# Nanobody substitutions against a RelE/ParE family toxin

The target's only cysteine sat at one edge of the binding site, on a helix beside several aliphatic side chains. Another helix and an arginine-bearing N-terminal loop completed the surface. The target was a type II toxin-antitoxin system RelE/ParE family toxin from Sutterellaceae, possibly a single domain of it, and the binder was a nanobody (VHH).

Target sequence: MRIRSVRHKGLKKFIQTGDTSGIRSADAEKLVHILIELICVPLPLLKRSRQIHEILEKRKHKLSNRKYAISVSASWRLVFIQDGETGDIIDLDYVQYH

Starting nanobody: QVQLVESGGGLVQAGGSLRLSCAASGFTLRILPVYWYRQAPGKEREWVAAIYAIGNYAEYADSVKGRFTISRDNAKNTVYLQMNSLKPEDTAVYYCYVDFLRDYWGQGTQVTVSA

Co-folded model of the target and the binder:
């Protein structure tokens, strides 16, 4: 999947430059592997090897869009929207859940 | 600032070889796919080759399969295109390309293959 937008500034810098100062350094290697897979592996195949949760939204800009979360660590996740027409990743985010 | 800079173009006789380089600055090539495109005079820009971070998997246009090899050196933040058995129809400006948030194109390097 192509990445069209990134919400988290530290994650954006990490993907672009490899600079870990805006993410948890302990997550850096896991993020590299997950990001390579998101870009290179079709989402249906990736769901077989990773725990990916669809997030149901009551209001969508586009009805065909689907929102997903992938665990990075115990409390940190990657969250993104897959565009229903292009299949591209939009609003990629790196969030902590409690 | 993000830049992609191609080099290694030149004039070569048919049957010869060239190695193109795409060096990135302000930008890491560790995660993202890298593409080579080319544009001949009066023609549309066409895809030539791609390299992906997973397993360094590579893909090629049918017109260059078996003659061109794409490779990646993450330590040098550089992608290469080894072009062998060059033909006059390979004459073009060669561009490297990365797609992350927006399109990033290099300025291009001229390859001219004489008969």
């Amino acid at each position: 999947m192509r990445i069209r937008s990134v919400r988290h500034k530290g994650l954006k810098k990490f993907i672009q430059t490899g600079d870990t100062s805006g993410i948890r350094s302990a997550d850096a290697e896991k993020l590299v592997h997950i990001l390579i897979e998101l870009i290179c592996v079709p989402l249906p195949l990736l769901k077989r090897s990773r725990q990916i949760h669809e997030i149901l939204e009551k209001r969508k800009h586009k009805l065909s869009n689907r929102k997903y979360a992938i665990s990075v660590s115990a409390s940190w996740r990657l969250v993104f929207i897959q565009d229903g027409e292009t299949g591209d990743i939009i609003d990629l985010d790196y969030v902590q859940y409690h | 600032q993000v830049q992609l800079v191609e080099s290694g173009g030149g004039l070569v006789q048919a049957g010869g070889s060239l190695r193109l380089s795409c060096a990135a600055s302000g930008f890491t090539l560790r995660i993202l796919p890298v593409y080579w495109y080319r544009q001949a005079p009066g023609k549309e820009r066409e895809w030539v080759a791609a390299i992906y971070a997973i397993g360094n998997y590579a893909e090629y246009a049918d017109s260059v399969k078996g003659r061109f090899t794409i490779s990646r050196d993450n330590a040098k933040n550089t992608v290469y295109l080894q072009m062998n058995s060059l033909k006059p129809e390979d004459t073009a400006v060669y561009y490297c390309y990365v797609d992350f948030l927006r399109d990033y194109w290099g300025q291009g390097t001229q390859v001219t293959v004489s008969a």

Every structure and effect reported here came from computation, and none was measured. Numbering ran sequentially along each chain rather than following an antibody scheme.

At the start, the binder's CDR1 lay across the helices, CDR2 met target I36 and C40, and CDR3 reached from the N-terminal loop to target I15 and Q16. Each step changed binder residues in the best design so far, called the parent.

## Step 1: L32→F

L32, in CDR1, only grazed target I15 and I39. Introduced into the binder, L32→F gave an improved predicted affinity and was carried forward. The ring packed against both isoleucines, probably filling hydrophobic space that leucine had left open. Binder I31 also shifted its packing from target V32 to I39.

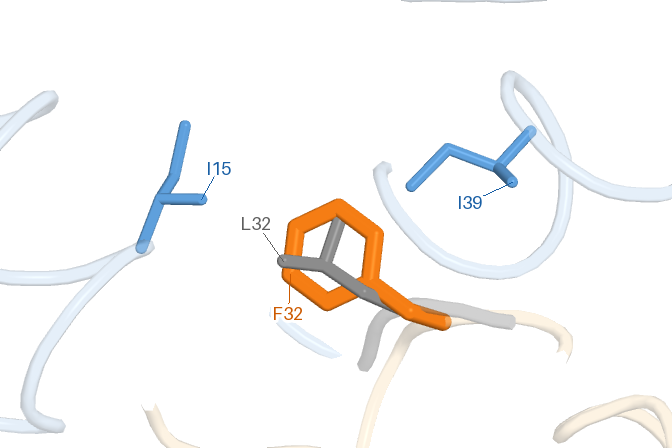
L32→F beside target I15 and I39, with the old side chain gray, the new one orange and target residues blue. Each close-up shows one of several predicted models, with close polar atoms joined by dashes; the text counts only contacts that most of the models share.

## Step 2: R102→D

R102, in CDR3, lightly brushed target R4. In summary, R102→D was a predicted setback. The aspartate found no steady partner, and binder D99 lost its salt bridge to target R4. An acid near an arginine looked complementary, but it may have disturbed the loop's existing charge pairing.

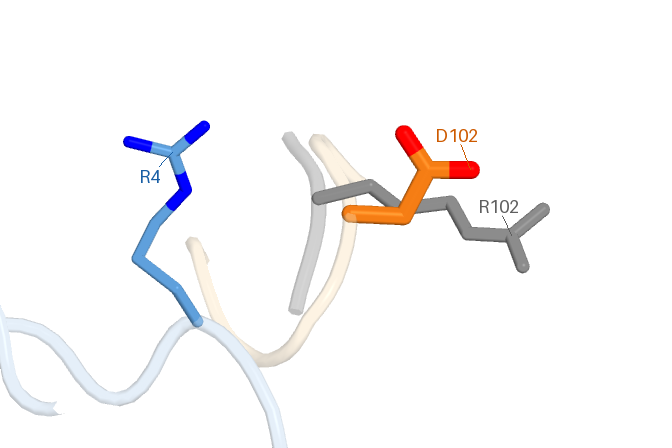
R102→D near target R4.

## Step 3: T28→V/I31→R/F100→L/L101→I

In CDR1, T28 hydrogen-bonded to target Q16, backbone to backbone, and touched T17, while I31 packed against target L35, I36 and I39. In CDR3, F100 nestled among target I3, V6, I15 and Q16, and L101 lay along target I3, R4 and S5, sharing a backbone hydrogen bond with I3.

For predicted binding, the combination was severely detrimental, and the binder could not be placed reliably. A charge on the hydrophobic helix and a lost aromatic ring were both plausible causes.

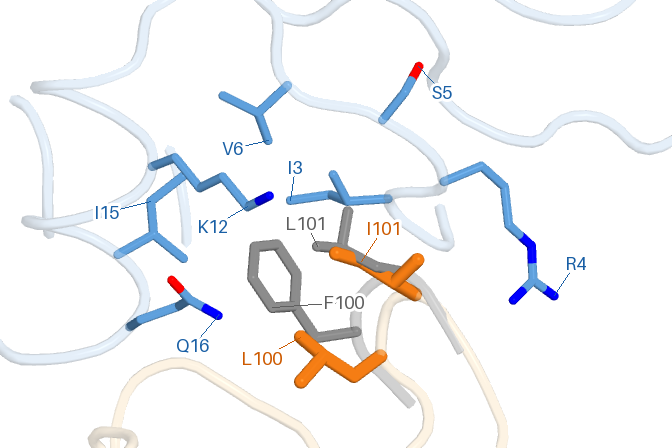
L101→I and F100→L laid onto the parent's pose, near target I3, S5, V6, I15 and Q16.

## Step 4: F100→Y

F100 occupied the pocket formed by target I3, V6, I15 and Q16. According to the prediction, the F100→Y variant bound about as well as the parent, which was retained. Tyrosine gained a hydrogen bond to target Q16 but no longer packed against V6. Keeping the ring apparently mattered more than adding a hydroxyl.

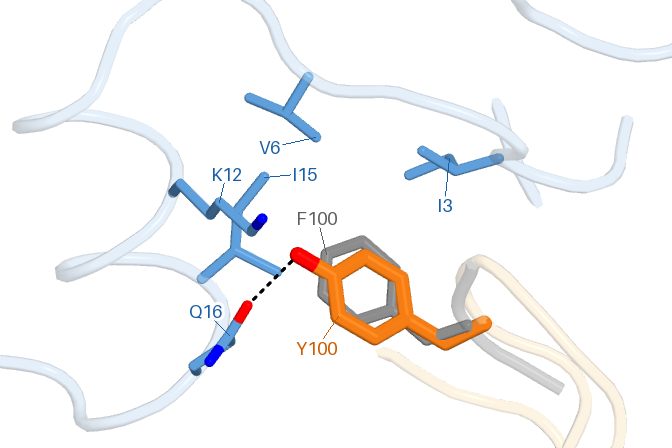
F100→Y among target I3, V6, I15 and Q16.

## Step 5: D99→N/F100→D

D99, in CDR3, formed salt bridges with target R2 and R4, next to the pocket-filling F100. When D99→N/F100→D was introduced, predicted binding was greatly weakened, and no dependable pose emerged. The pair removed an acid from the arginines and put one at a largely nonpolar pocket, either of which could have been costly.

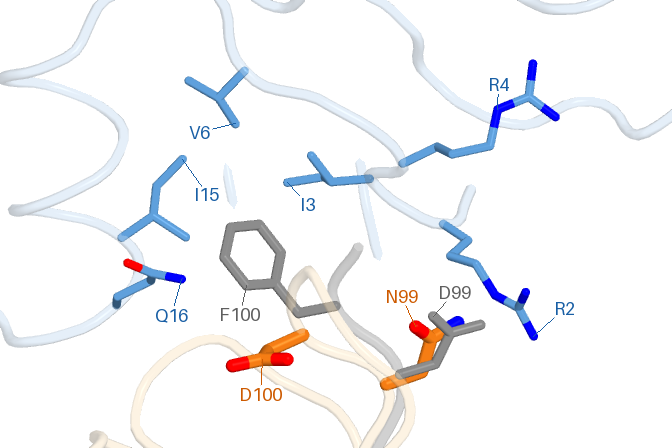
F100→D and D99→N with target R2, I3, R4, V6 and I15.

## Step 6: G55→N/L101→G

G55, in CDR2, had no steady target contact, whereas L101 lay along target I3, R4 and S5. The computed outcome was a strongly destabilized complex. N55 made no lasting contact either. G101 kept the backbone bond to target I3 but lost the packing, and binder D99 released target R4. Glycine may have loosened CDR3, although it was not tested alone.

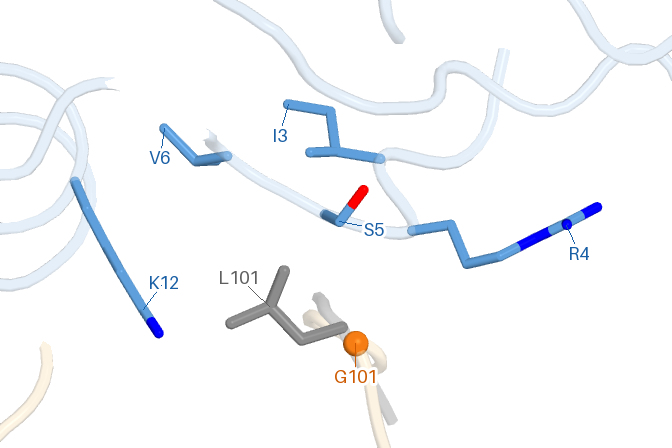
L101→G beside target I3, R4 and S5.

## Step 7: R102→G

R102 made only marginal contact with target R4. Introduced into the binder, R102→G left the predicted affinity badly compromised. G102 had no steady contact, and its neighbors rearranged: D99 lost its bridge to target R4, F100 ceded target V6 to L101, and L101 lost its backbone bond to target I3. Position 102 therefore seemed to influence loop shape more than direct recognition.

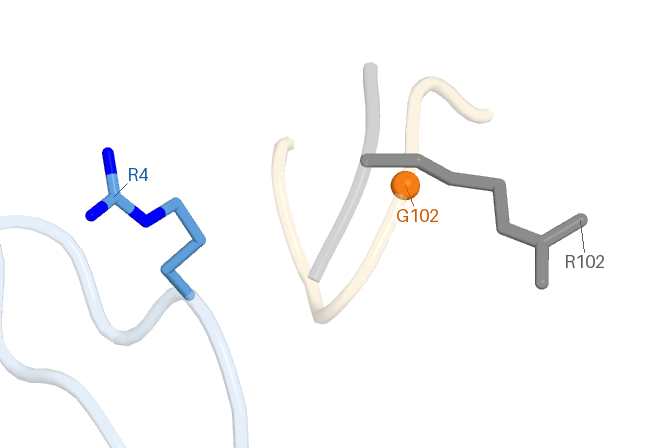
R102→G near target R4.

## Step 8: R30→Q/P33→V/Y97→F/F100→Q

In CDR1, R30 formed a salt bridge with target E29 and packed against target V32, while P33 rested on target I39. In CDR3, Y97 skimmed target R2 and F100 filled its pocket. Taken together, the substitutions were a major predicted setback.

Q30 and V33 kept only glancing contacts, and F97 had no steady one. Q100 left the pocket for target R2 and the backbone of I3. Lost hydrophobic packing and charge pairing probably both contributed.

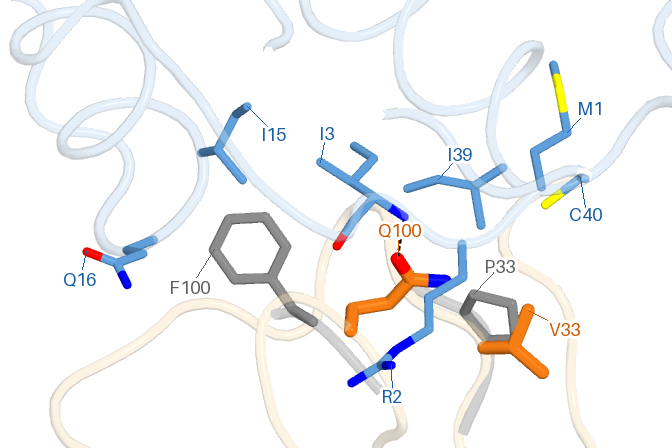
F100→Q and P33→V with target R2, I3, I15, Q16 and I39.

## Step 9: D99→Y/R102→D

D99 paired with target R2 and R4, and R102 just reached R4. For predicted binding, D99→Y/R102→D was beneficial, and this variant became the parent. Y99 packed against target R2, while D102 had no steady contact.

An aromatic face against arginine can offer a cation–π interaction, which may have compensated for the salt bridges. Since R102→D alone had been unfavorable, the gain probably depended on tyrosine, by itself or in partnership with the aspartate.

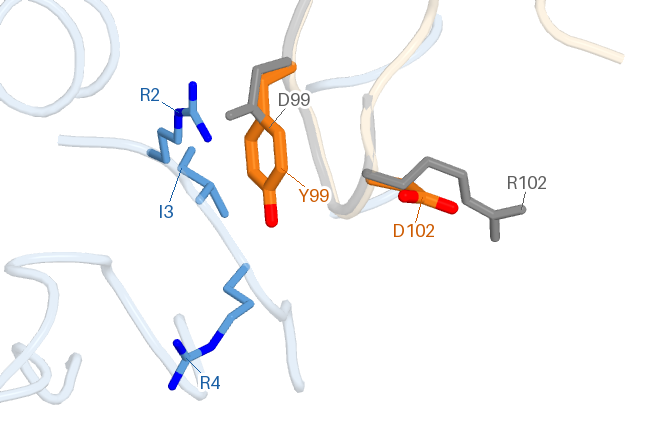
D99→Y and R102→D beside target R2, I3 and R4.

## Step 10: Y99→D/L101→G

Y99 rested against target R2. L101 held its backbone bond to target I3 and, in this parent, packed against target S5 and K12. According to the prediction, the variant bound far worse than the parent, with no trustworthy placement. It recreated the D99 and D102 pairing of step 2 and included the glycine of step 6, so both substitutions were suspect.

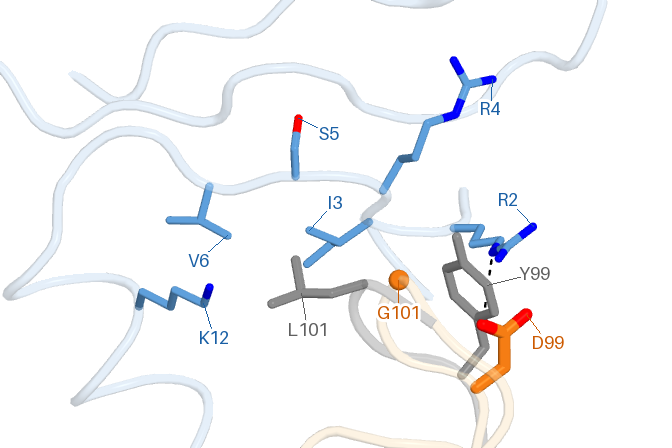
L101→G and Y99→D with target R2, I3, R4, S5 and K12.

## Step 11: Y97→R/F100→L

Y97 now hydrogen-bonded to target R2, and F100 remained in its pocket. When Y97→R/F100→L was introduced, predicted binding fell sharply. R97 had no steady contact. L100 moved toward target R2 and I39, keeping I3 but leaving V6, I15 and Q16, and binder F32 lost target I39. Leucine may have fitted the pocket poorly, and R97 may have been repelled by target R2.

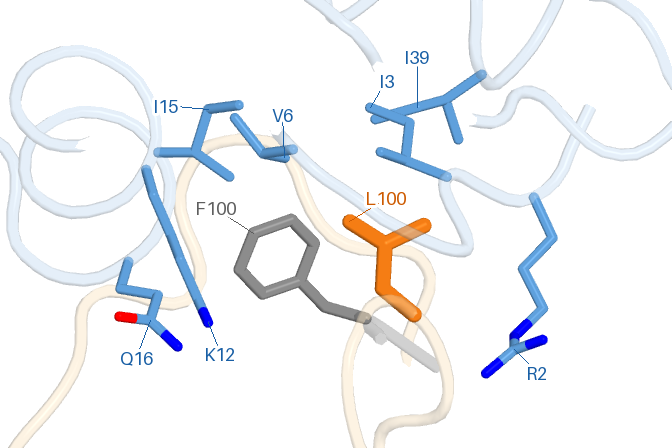
F100→L with target R2, I3, V6, I15, Q16 and I39.

## Step 12: Y99→K

Y99 packed against target R2. The predicted outcome of Y99→K was a much less stable complex. Lysine still touched R2 but brought a positive charge close to it. A new salt bridge from binder D103 to target R2 did not make up the loss, which probably reflected repulsion as well as the missing ring.

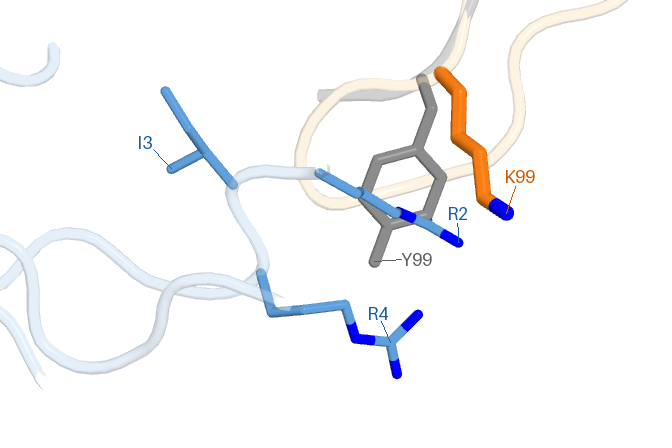
Y99→K beside target R2, I3 and R4.

## Step 13: F100→Y

In the parent carrying Y99 and D102, F100 still contacted target I3, V6, I15 and Q16. With F100→Y introduced, predicted affinity was conserved, and the parent stayed. Tyrosine packed against target I3, V6 and I15, this time without a hydrogen bond to Q16. The pocket again appeared to accept either ring.

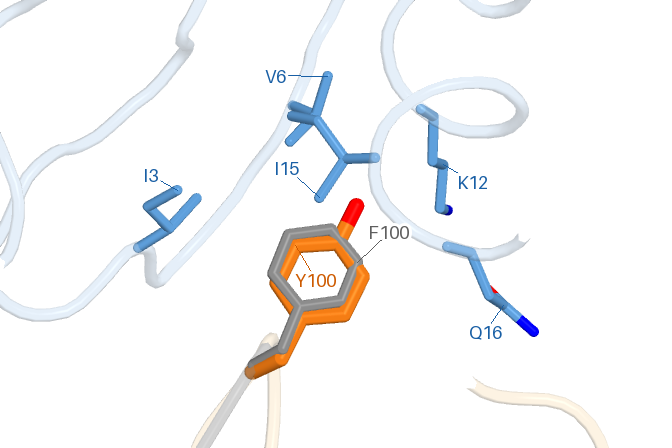
F100→Y among target I3, V6, I15 and Q16.

## Step 14: P33→T/Y52→R/Y97→F/Y99→T

P33 sat on target I39, and Y52, in CDR2, on target C40. Y97 and Y99 both engaged target R2. Overall, the set was a large predicted setback. T33 and F97 had no steady contacts, R52 scarcely reached the cysteine, and T99 only brushed the arginine. Contacts thinned at both ends of the site, so no single substitution could be blamed.

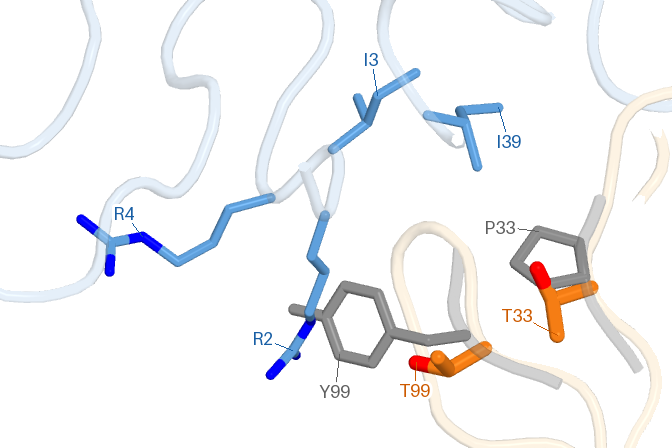
Y99→T and P33→T with target R2 and I39.

## Step 15: G26→D/F27→M/N56→D/F100→Y

In CDR1, the G26 backbone hydrogen-bonded to target Q16, against which F27 packed. N56, in CDR2, had no steady contact, and F100 sat in its pocket. The combination was beneficial for predicted binding and became the parent.

D26 kept the backbone bond, M27 only grazed target Q16, and D56 remained without a partner. Binder framework residue V2 now packed against target Q16. Y100 retained the pocket contacts and added a hydrogen bond to the backbone of target K12. Because F100→Y alone had twice been neutral, that bond could not simply be credited, and the contacts left the gain unexplained.

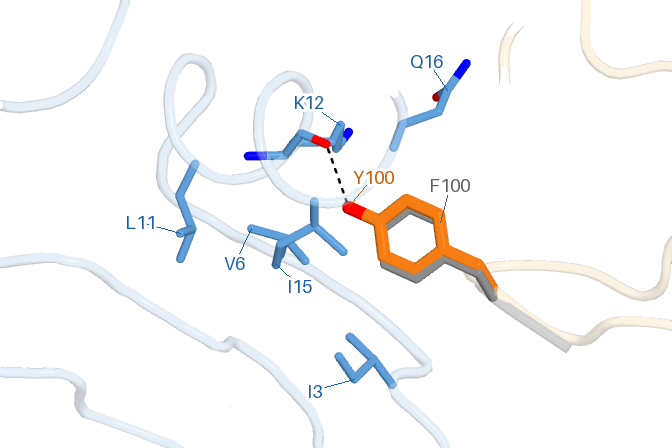
F100→Y with target I3, V6, K12, I15 and Q16.

## Step 16: Y52→Q

Y52 packed against target C40. According to the prediction, the Y52→Q variant bound no differently from the parent, which was kept. Glutamine made only slight contact with the cysteine, while binder I31 gained packing on target I15. An aromatic ring seemed dispensable here.

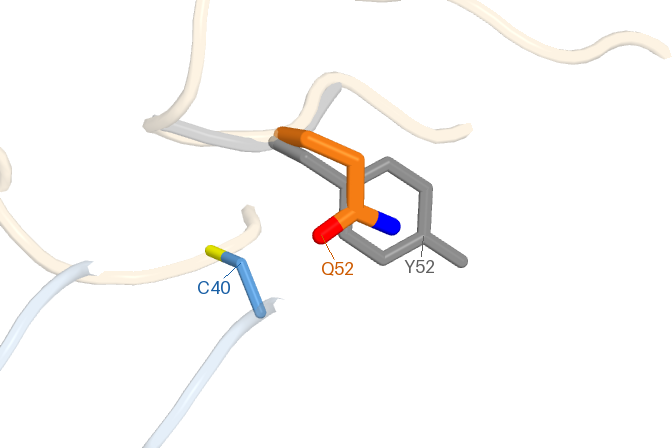
Y52→Q beside target C40.

## Step 17: R30→E/Y99→T

In this parent R30 packed against target V32, and Y99 against target R2. When R30→E/Y99→T was introduced, predicted binding was much weakened. E30 had no steady contact. T99 touched and hydrogen-bonded to target R2, but binder Y100 lost its bond to target K12 and binder V2 left target Q16. The smaller residue at 99 could have been responsible, as could an acid near target E29.

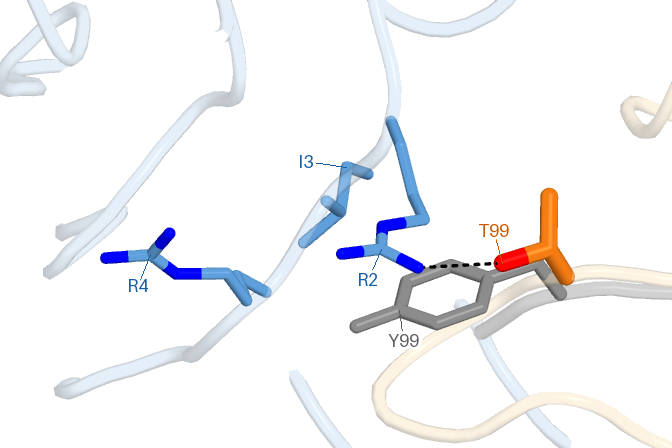
Y99→T beside target R2, I3 and R4.

## Step 18: Y52→S

Y52 lay against target C40, alongside binder I54. The computed outcome of Y52→S was a destabilized complex. Serine made no steady contact, and I54 also lost the cysteine. Given that glutamine had been tolerated, this position probably needed enough length to support the CDR2 packing around target C40.

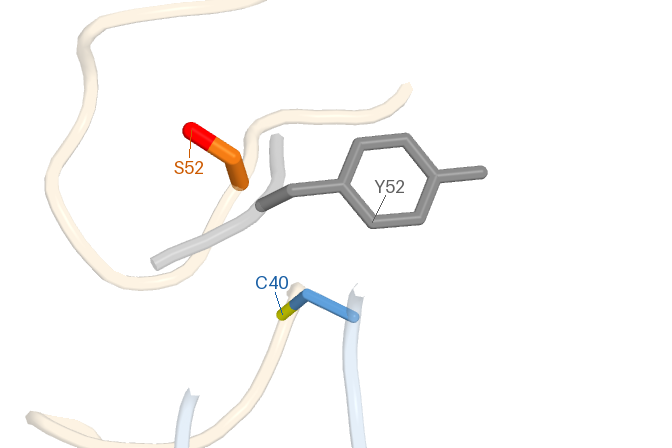
Y52→S near target C40.

## Step 19: I31→V/A53→L/I54→L/Y100→L

I31 packed against target L35, I36 and I39. In CDR2, A53 touched target I36, and I54 touched both I36 and C40. Y100 filled its pocket and bonded to the backbone of target K12. Introduced together, the substitutions severely compromised predicted affinity and left the pose unresolved. All the new side chains were hydrophobic, which suggested that shape mattered too, though their individual effects were unknown.

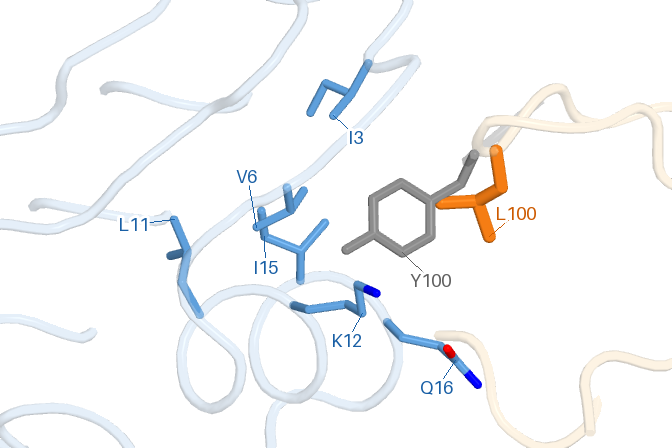
Y100→L laid onto the parent's pose, among target I3, V6, K12, I15 and Q16.

## The resulting design and what the predictions favored

The best design came from step 15 and carried G26→D/F27→M/L32→F/N56→D/D99→Y/F100→Y/R102→D. Its interface was modelled with confidence, and its predicted binding was far better than that of the starting nanobody.

Final nanobody: QVQLVESGGGLVQAGGSLRLSCAASDMTLRIFPVYWYRQAPGKEREWVAAIYAIGDYAEYADSVKGRFTISRDNAKNTVYLQMNSLKPEDTAVYYCYVYYLDDYWGQGTQVTVSA

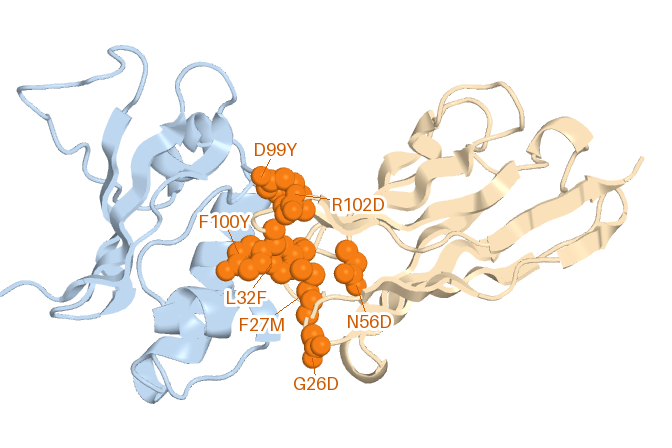
The whole final complex, with the target pale blue, the binder pale orange and side chains that differ from the start as orange spheres.

The predictions favored aromatic side chains at three binder positions. Phenylalanine at 32, between target I15 and I39, was the only substitution to bring a gain by itself. Position 100 accepted phenylalanine or tyrosine in the pocket of target I3, V6, I15 and Q16. Every non-aromatic replacement there accompanied a large loss, though always alongside other changes. At 99, tyrosine against target R2 was favored in combination with D102.

Around these rings, the favored designs kept binder I31, P33, A53 and I54 on the hydrophobic helix running from target L35 to C40. They also kept backbone hydrogen bonds from binder positions 26 and 28 to target Q16, and from binder L101 to target I3. At position 52, tyrosine or glutamine served beside the cysteine.

The predictions argued against a positive charge at binder position 99, a side chain as short as serine at 52, and glycine at 102 or, less certainly, 101. Aspartate at 102 was unfavorable with D99 yet part of a gain with Y99, so those two positions were best judged together.